The starting design was a 125-residue nanobody (VHH) set against a largely helical stretch of Helicase ARIP4like from Caligidae, possibly a single domain of that protein. All structures and binding outcomes here came from prediction, and none was measured.

Target sequence: MALLKLNREKEAERDCTLAISLDPTYAKAYIRRAYARSGLKRYSDAITDYEKVLEIEPKNKMAKTEIEKLRLLDRSPSKKPLNPSPPLRKI

Starting design: QVQLVESGGGSVQAGGSLRLSCVASGDTLSNYAMGWFRQAPGKEREGVAALRPSRGRTYYADSVKGRFTVSLDNAKNTVYLQMNSLKPEDTALYYCAAARRDSDGSLGDLPKIYWGQGTQVTVSA

A model of the two together, with the target as the first chain:
Amino acid sequence: MALLKLNREKEAERDCTLAISLDPTYAKAYIRRAYARSGLKRYSDAITDYEKVLEIEPKNKMAKTEIEKLRLLDRSPSKKPLNPSPPLRKI
Amino acid sequence: QVQLVESGGGSVQAGGSLRLSCVASGDTLSNYAMGWFRQAPGKEREGVAALRPSRGRTYYADSVKGRFTVSLDNAKNTVYLQMNSLKPEDTALYYCAAARRDSDGSLGDLPKIYWGQGTQVTVSA
Repeated sequence: MALLKLNREKEAERDCTLAISLDPTYAKAYIRRAYARSGLKRYSDAITDYEKVLEIEPKNKMAKTEIEKLRLLDRSPSKKPLNPSPPLRKI
Repeated sequence: QVQLVESGGGSVQAGGSLRLSCVASGDTLSNYAMGWFRQAPGKEREGVAALRPSRGRTYYADSVKGRFTVSLDNAKNTVYLQMNSLKPEDTALYYCAAARRDSDGSLGDLPKIYWGQGTQVTVSA
């Protein structure tokens, strides 16, 4: 199930990329590719596609909402371990 | 439903010109988004030029702008790619592609893309 879903998202990304090449102003192809890229956890690439949607459709509220959501996912901090003493790197 | 047959490939020296043709059968090209793609050995297939028939708008990859021209002849059901000032990096297998547009002019969510068999272009230094 998980491998089939990842393969479908890779296929969708490829097909949308080809469709964008046929019509670079087709906002739906960028939206679909952003969704595929988000499913592949490629959040920065998905944000780039939604930004293109806003270039084509400046008042697209869905694209604005998805960008904000993806920015939070992309910036989710990895928890850094809190060490009682730092490494002796300077000495 | 649509079948695409490319022709016009060949070998030329750098700086030369070629004109590729893509003849369609089984449907009219006016119902399709049309374009040219290319693939060099060991590289991914990339878009080269596209044409939006309803407005006559064209789109080009940055690497070919000013050198290549895509056009459509509806009467002949044929898409052309005029390639001028050819460079060795233009060497590739060139494909014609078509995606059927819905009645509202959109490509839908996952458009089916029809491909020709490809025509080889080789540009020697």

Residues are numbered sequentially along each chain, not by an antibody scheme. The binder's framework residues F37 and W115, CDR2 residue A50 and CDR3 residue I113 gathered around target L18 and L22, with F37 also reaching target S21. In CDR2, Y59 lay against target P24 and T25. In CDR3, P111 rested on target A19, while S106, L107 and G108 met target Y26 through packing and backbone hydrogen bonds.

## Mutant 1: A99->V

A99->V in CDR3 was predicted to bind more tightly than the starting design and became the current lead. Alanine had only grazed target L22, whereas valine sat firmly against it, probably filling a small hydrophobic gap. Binder A33 and A97 also closed in on that leucine, although L107 and G108 gave up some contact with target Y26.

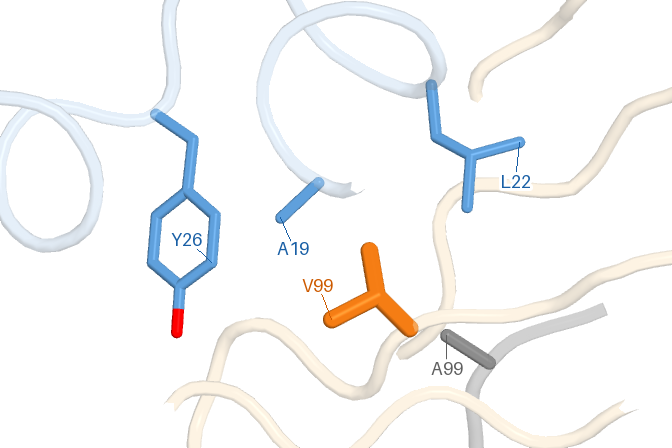
A99->V near target A19, L22 and Y26, with the old side chain in gray, the new one in orange and target residues in blue. Only one of the repeated predictions is pictured each time, with dashes for its possible hydrogen bonds; the text counts only contacts that most of the models share.

## Mutant 2: A50->E and R101->Y

Pairing A50->E in CDR2 with R101->Y in CDR3 was strongly disfavored by the calculation. In the current lead, A50 touched target L22 and R101 formed a salt bridge with target D23. The mutant could not be placed reliably. A charge beside the leucine or the loss of the salt bridge could each have been responsible.

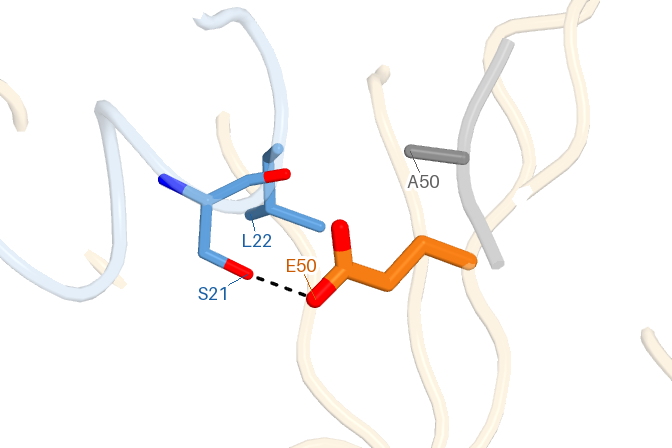
A50->E beside target S21 and L22.

## Mutant 3: R52->T and R55->T

The CDR2 mutations R52->T and R55->T were expected to enhance affinity, and both were carried forward. R52 had made a salt bridge with target D23, which threonine scarcely reached, and position 55 had no lasting contact either way. Binder R100 gained a backbone hydrogen bond to target Y26. Removing two long, charged side chains may have let the loops settle, but their effects were not separated.

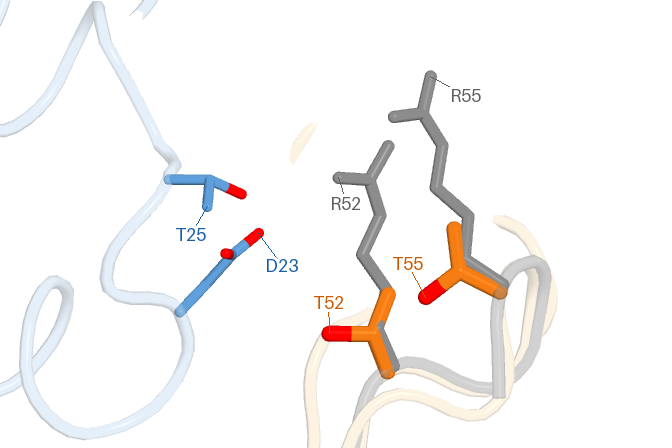
R52->T and R55->T with target D23 and T25.

## Mutant 4: R100->F and P111->L

The CDR3 mutant carrying R100->F and P111->L was predicted to bind more weakly. Position 100 kept its backbone hydrogen bond to target Y26. At 111, leucine still touched target C16 but traded target A19 for Y26 and A29. The visible change was thus at the proline site, although either mutation could have carried the cost.

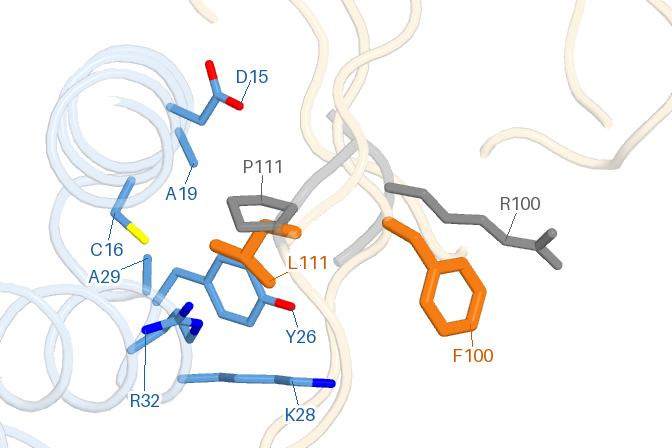
P111->L and R100->F among target C16, A19, Y26 and A29.

## Mutant 5: A50->V and I113->F

Together, A50->V and I113->F were expected to reduce affinity sharply. A50 had lain against target L22, and I113 against target D15 and L18. No dependable binding arrangement emerged for the mutant. Both mutations added bulk while staying hydrophobic, which suggests limited room at one or both sites.

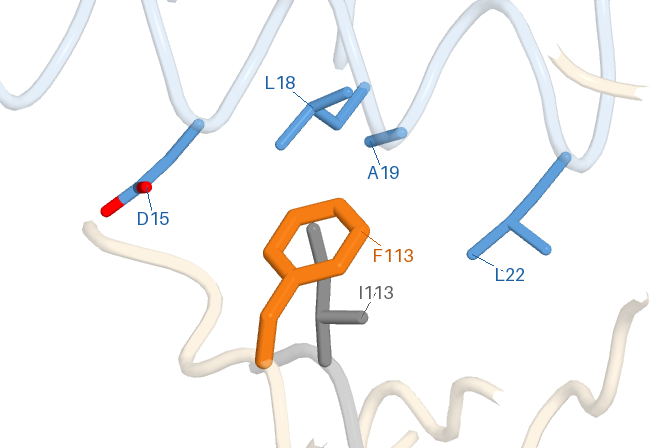
I113->F facing target D15, L18, A19 and L22.

## Mutant 6: V99->F

V99->F was inferior by the score. Phenylalanine kept the contact with target L22 and extended to target A19 and Y26. Nearby contacts rearranged: binder R100 lost its hydrogen bond to target Y26, while binder D102 gained one, plus a salt bridge with target K28. The ring may have been too large for the gap that valine filled, despite the added contacts.

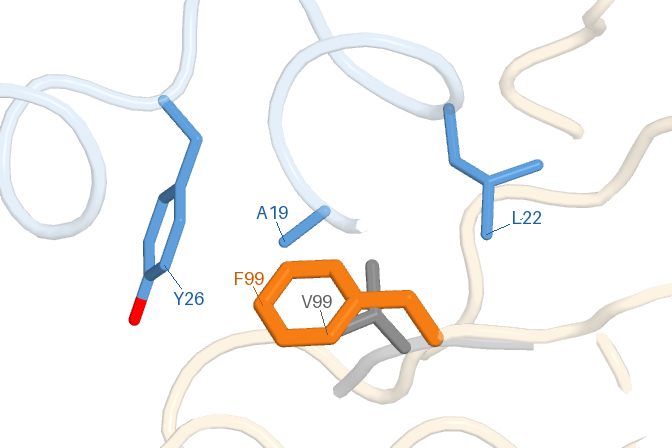
V99->F next to target A19, L22 and Y26.

## Mutant 7: V99->A and S106->I

The reversion V99->A, combined with S106->I in CDR3, was predicted to diminish binding. Alanine again fell almost out of reach of target L22, and binder R100 lost its hydrogen bond to target Y26. Neither residue at 106 engaged the target consistently. The result agreed with the earlier preference for valine at 99, though S106->I may have contributed.

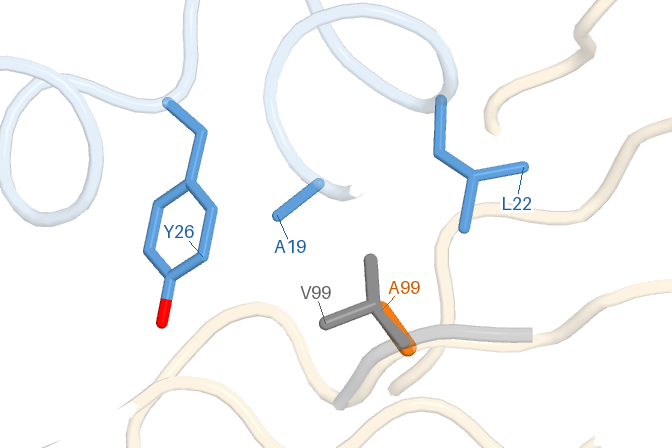
V99->A with target A19, L22 and Y26.

## Mutant 8: A50->Q and P111->D

A50->Q with P111->D was far inferior by the score. In the current lead, these residues covered nonpolar surface, A50 at target L22 and P111 at target C16 and A19. The mutant gave no trustworthy pose to inspect. Burying an amide or a carboxylate there would plausibly strip away its water with little compensation.

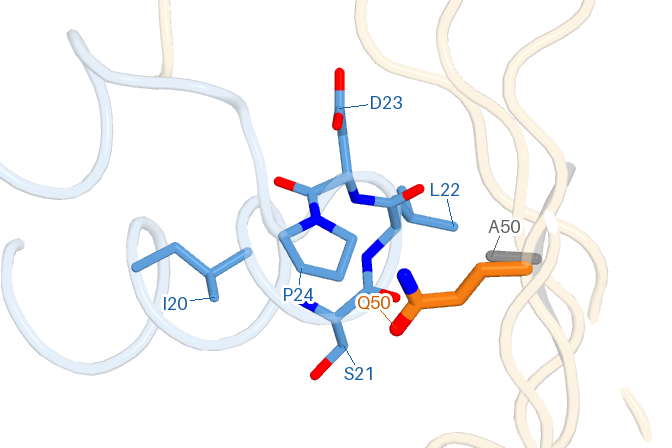
A50->Q laid onto the earlier design's pose, near target S21, L22 and D23.

## Mutant 9: Y59->V and L110->N

The mutant with Y59->V in CDR2 and L110->N in CDR3 was predicted to bind much more weakly. Valine lost the tyrosine's hold on target P24. Asparagine exchanged the leucine's contact with target A12 for a hydrogen bond to target R32. That bond apparently could not make up for the nonpolar contact surrendered across the two sites.

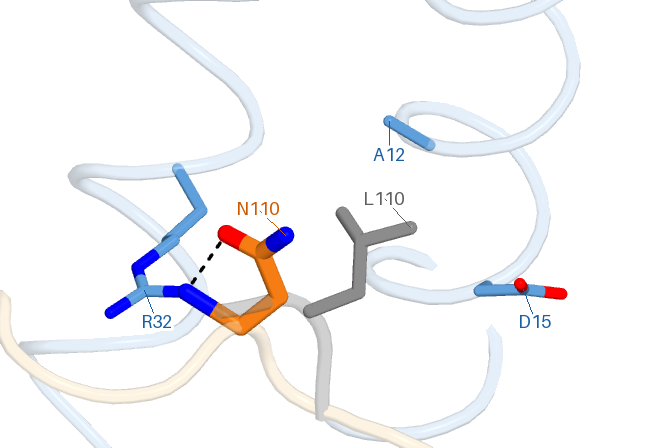
L110->N near target A12, D15 and R32.

## Mutant 10: G108->L and L110->V

G108->L and L110->V in CDR3 were favored by the calculation, and this mutant became the current lead. Glycine had only skimmed target R32, while L108 made a backbone hydrogen bond to it and leaned on target Y35. V110 retained target A12 and added target D15 and R32. Binder R101, L107 and P111 also gained contact with target Y26, K28 and A29, respectively. The pair seems to have seated CDR3 more broadly across the helices.

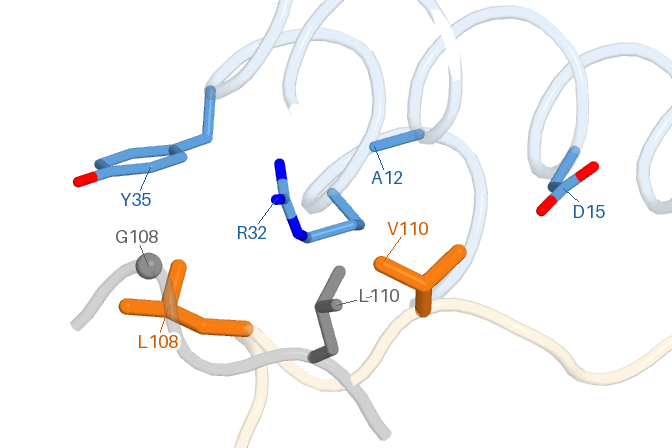
G108->L and L110->V against target A12, D15, R32 and Y35.

## Mutant 11: S103->V and I113->Y

S103->V plus I113->Y in CDR3 was expected to reduce affinity greatly. Position 103 stayed at the fringe of target K28. Tyrosine kept isoleucine's contacts with target L18, A19 and L22 and hydrogen-bonded to the backbone of the first two. However, binder A97 came away from target L22 and binder W115 from target L18, suggesting that the ring crowded its neighbors off the patch.

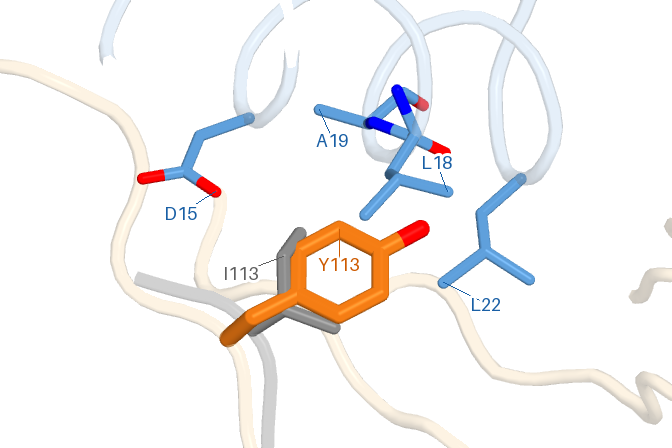
I113->Y over target D15, L18, A19 and L22.

## Mutant 12: A50->T and S103->R

The combination of A50->T and S103->R was disfavored by the calculation. Threonine still met target L22, and arginine, like serine, hardly reached target K28. Binder F37 lost target S21, and binder Y59 lost target P24. Even modest growth at 50 may have nudged this face outward, though a positive charge near the target lysine could also have mattered.

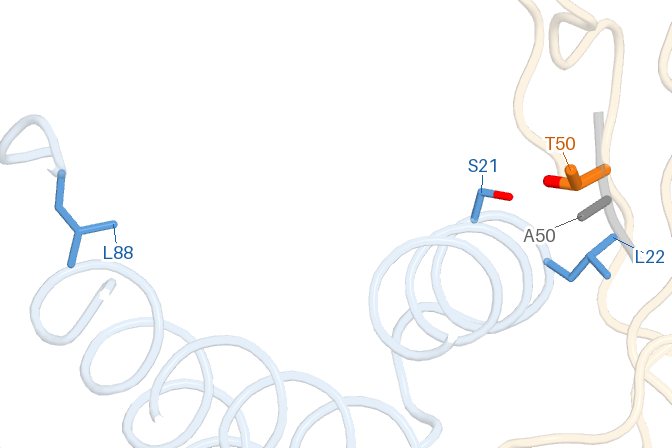
A50->T alongside target S21, L22 and L88.

## Mutant 13: R57->Y

R57->Y in CDR2 was predicted to diminish binding. It removed a positive charge close to target K90 and placed a ring against target D23 and P24, while binder T52 gained a hydrogen bond to target D23. Yet binder F37 and Y59 again parted from target S21 and P24. Tyrosine may have competed with Y59 for the same stretch of target loop.

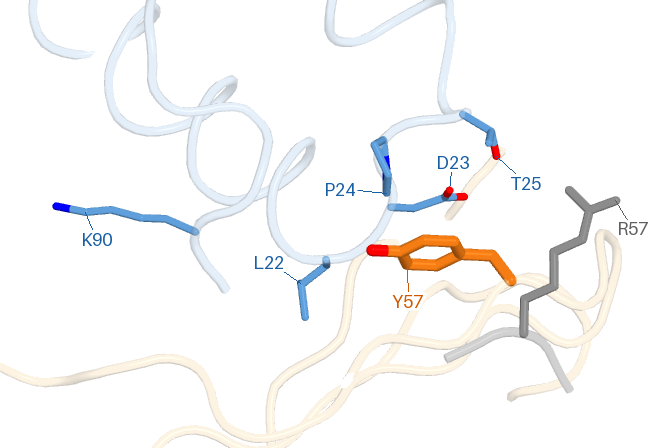
R57->Y with target D23, P24, T25 and K90.

## Mutant 14: M34->T and S103->Y

M34->T in CDR1 with S103->Y left predicted binding about the same, and neither was kept. Before and after, position 34 only brushed target L22 and position 103 only brushed target K28. Elsewhere, new hydrogen bonds to target T25 and Y26 may have offset lost packing at target L22 and D23.

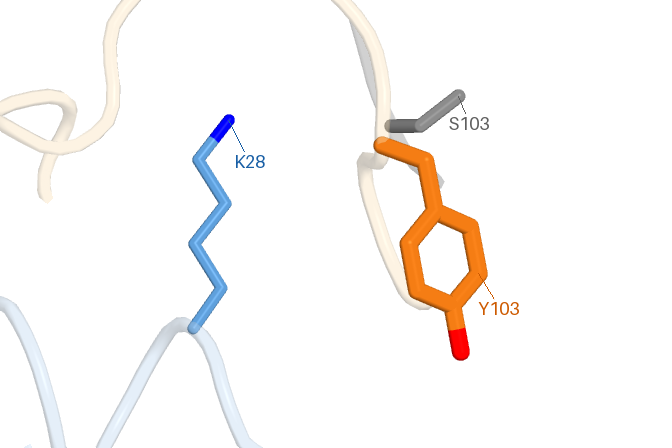
S103->Y near target K28.

## Mutant 15: V99->I and P111->Y

V99->I together with P111->Y was heavily disfavored by the calculation. Isoleucine matched valine's contacts with target A19 and L22. Tyrosine left the proline's place on target C16 and A19 and spread over target Y26, K28, A29 and R32, while binder D104 lost its backbone hydrogen bond to target K28. This points toward position 111, without clearing V99->I.

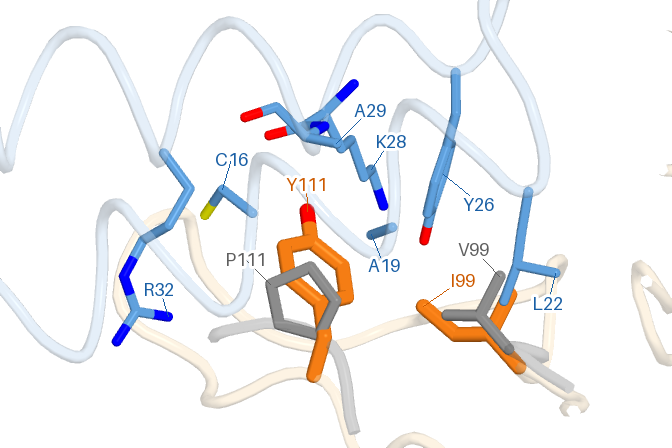
P111->Y and V99->I amid target C16, A19, L22, Y26, K28, A29 and R32.

## Mutant 16: P111->G

P111->G alone was predicted to bind far more weakly. Proline had nestled against target C16, A19 and A29, whereas glycine made only glancing contacts. The surrounding loop changed partners, with binder D104 and L107 letting go of target K28. Glycine probably cost both a compact nonpolar surface and the backbone stiffness that held CDR3 in shape.

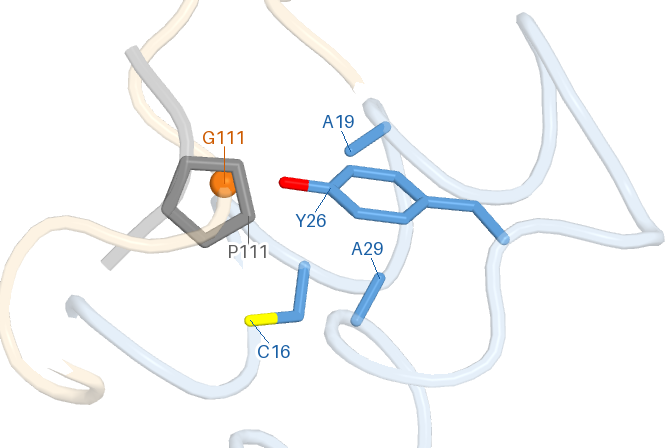
P111->G beside target C16, A19, Y26 and A29.

## Mutant 17: L107->K

L107->K in CDR3 was essentially level by the score, so the current lead stood. Leucine had rested on target K28 and I31, while lysine found no stable partner. Those leucine contacts evidently contributed little to the prediction.

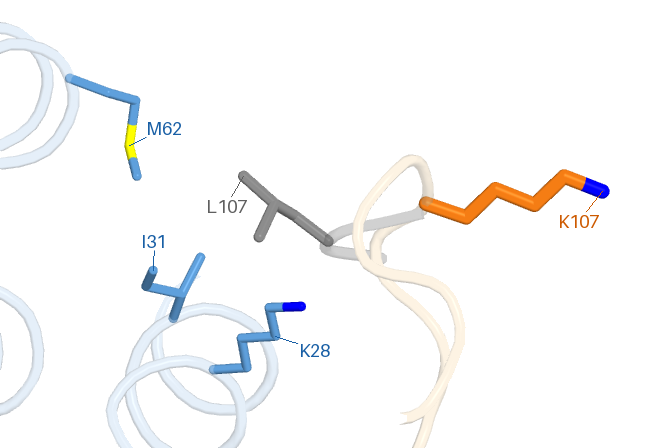
L107->K with target K28, I31 and M62.

## Mutant 18: P111->T

P111->T was expected to reduce affinity substantially. Threonine abandoned target C16, A19 and A29 and merely grazed target D15. The binder shifted on the target, and its A33 and A97 lost target L22. A small polar residue apparently could not reproduce the proline ring's fit or its restraint on the loop.

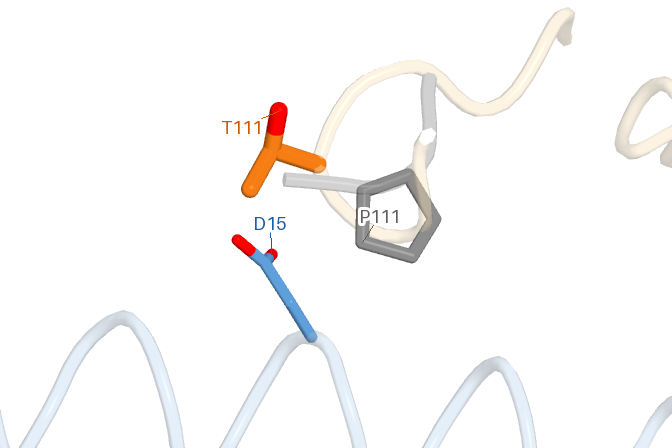
P111->T near target D15, with the old binder laid onto the new pose.

## Mutant 19: Y59->F and P111->Y

Y59->F with P111->Y was predicted to diminish binding severely. F59 kept target P24 and added target T25, but lost target L88, R89 and K90. Y111 retained target A19 and A29 but swapped target C16 for Y26, and neighboring CDR3 contacts with target K28 and R32 fell away. The other proline replacements make 111 a likely cause, leaving the value of the Y59 hydroxyl unresolved.

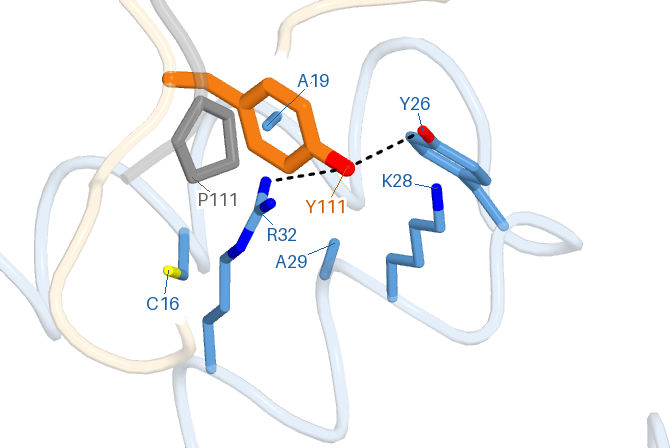
P111->Y facing target C16, A19, Y26 and A29.

## The final design

The best design overall was mutant 10, which carried R52->T, R55->T, A99->V, G108->L and L110->V. It was far superior to the starting design by the score, and its interface was predicted with confidence.

Final sequence: QVQLVESGGGSVQAGGSLRLSCVASGDTLSNYAMGWFRQAPGKEREGVAALTPSTGRTYYADSVKGRFTVSLDNAKNTVYLQMNSLKPEDTALYYCAAVRRDSDGSLLDVPKIYWGQGTQVTVSA

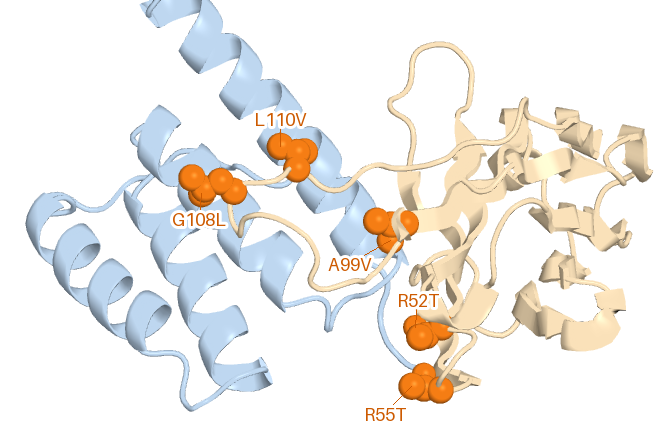
The whole final complex, with the target in pale blue, the binder in pale orange and side chains that differ from the start as orange spheres.

The predictions favored a close-fitting nonpolar surface around target L18, A19 and L22, built from binder A33, F37, A50, A97, V99, I113 and W115. Size mattered: valine outperformed both alanine and phenylalanine at 99. Every mutant that enlarged A50 or made I113 aromatic fared worse, although each carried a second mutation.

Along CDR3, the calculation preferred proline at 111, against target C16, A19 and A29, and the aliphatic pair L108 and V110 toward target A12, R32 and Y35. Around this core, binder R101 formed a salt bridge with target D23, and binder Y59 spanned target P24 and the target's C-terminal tail, where binder Y60 and D62 also made contact. Threonines at binder 52 and 55 were jointly preferred to arginines, while positions 34, 103 and 107 tolerated some change.

For this target, the predictions favored keeping the binder's P111, a small residue at 50 and medium aliphatic side chains at 99 and 113, and avoiding extra bulk or polar groups at those positions, even where these offered new contacts.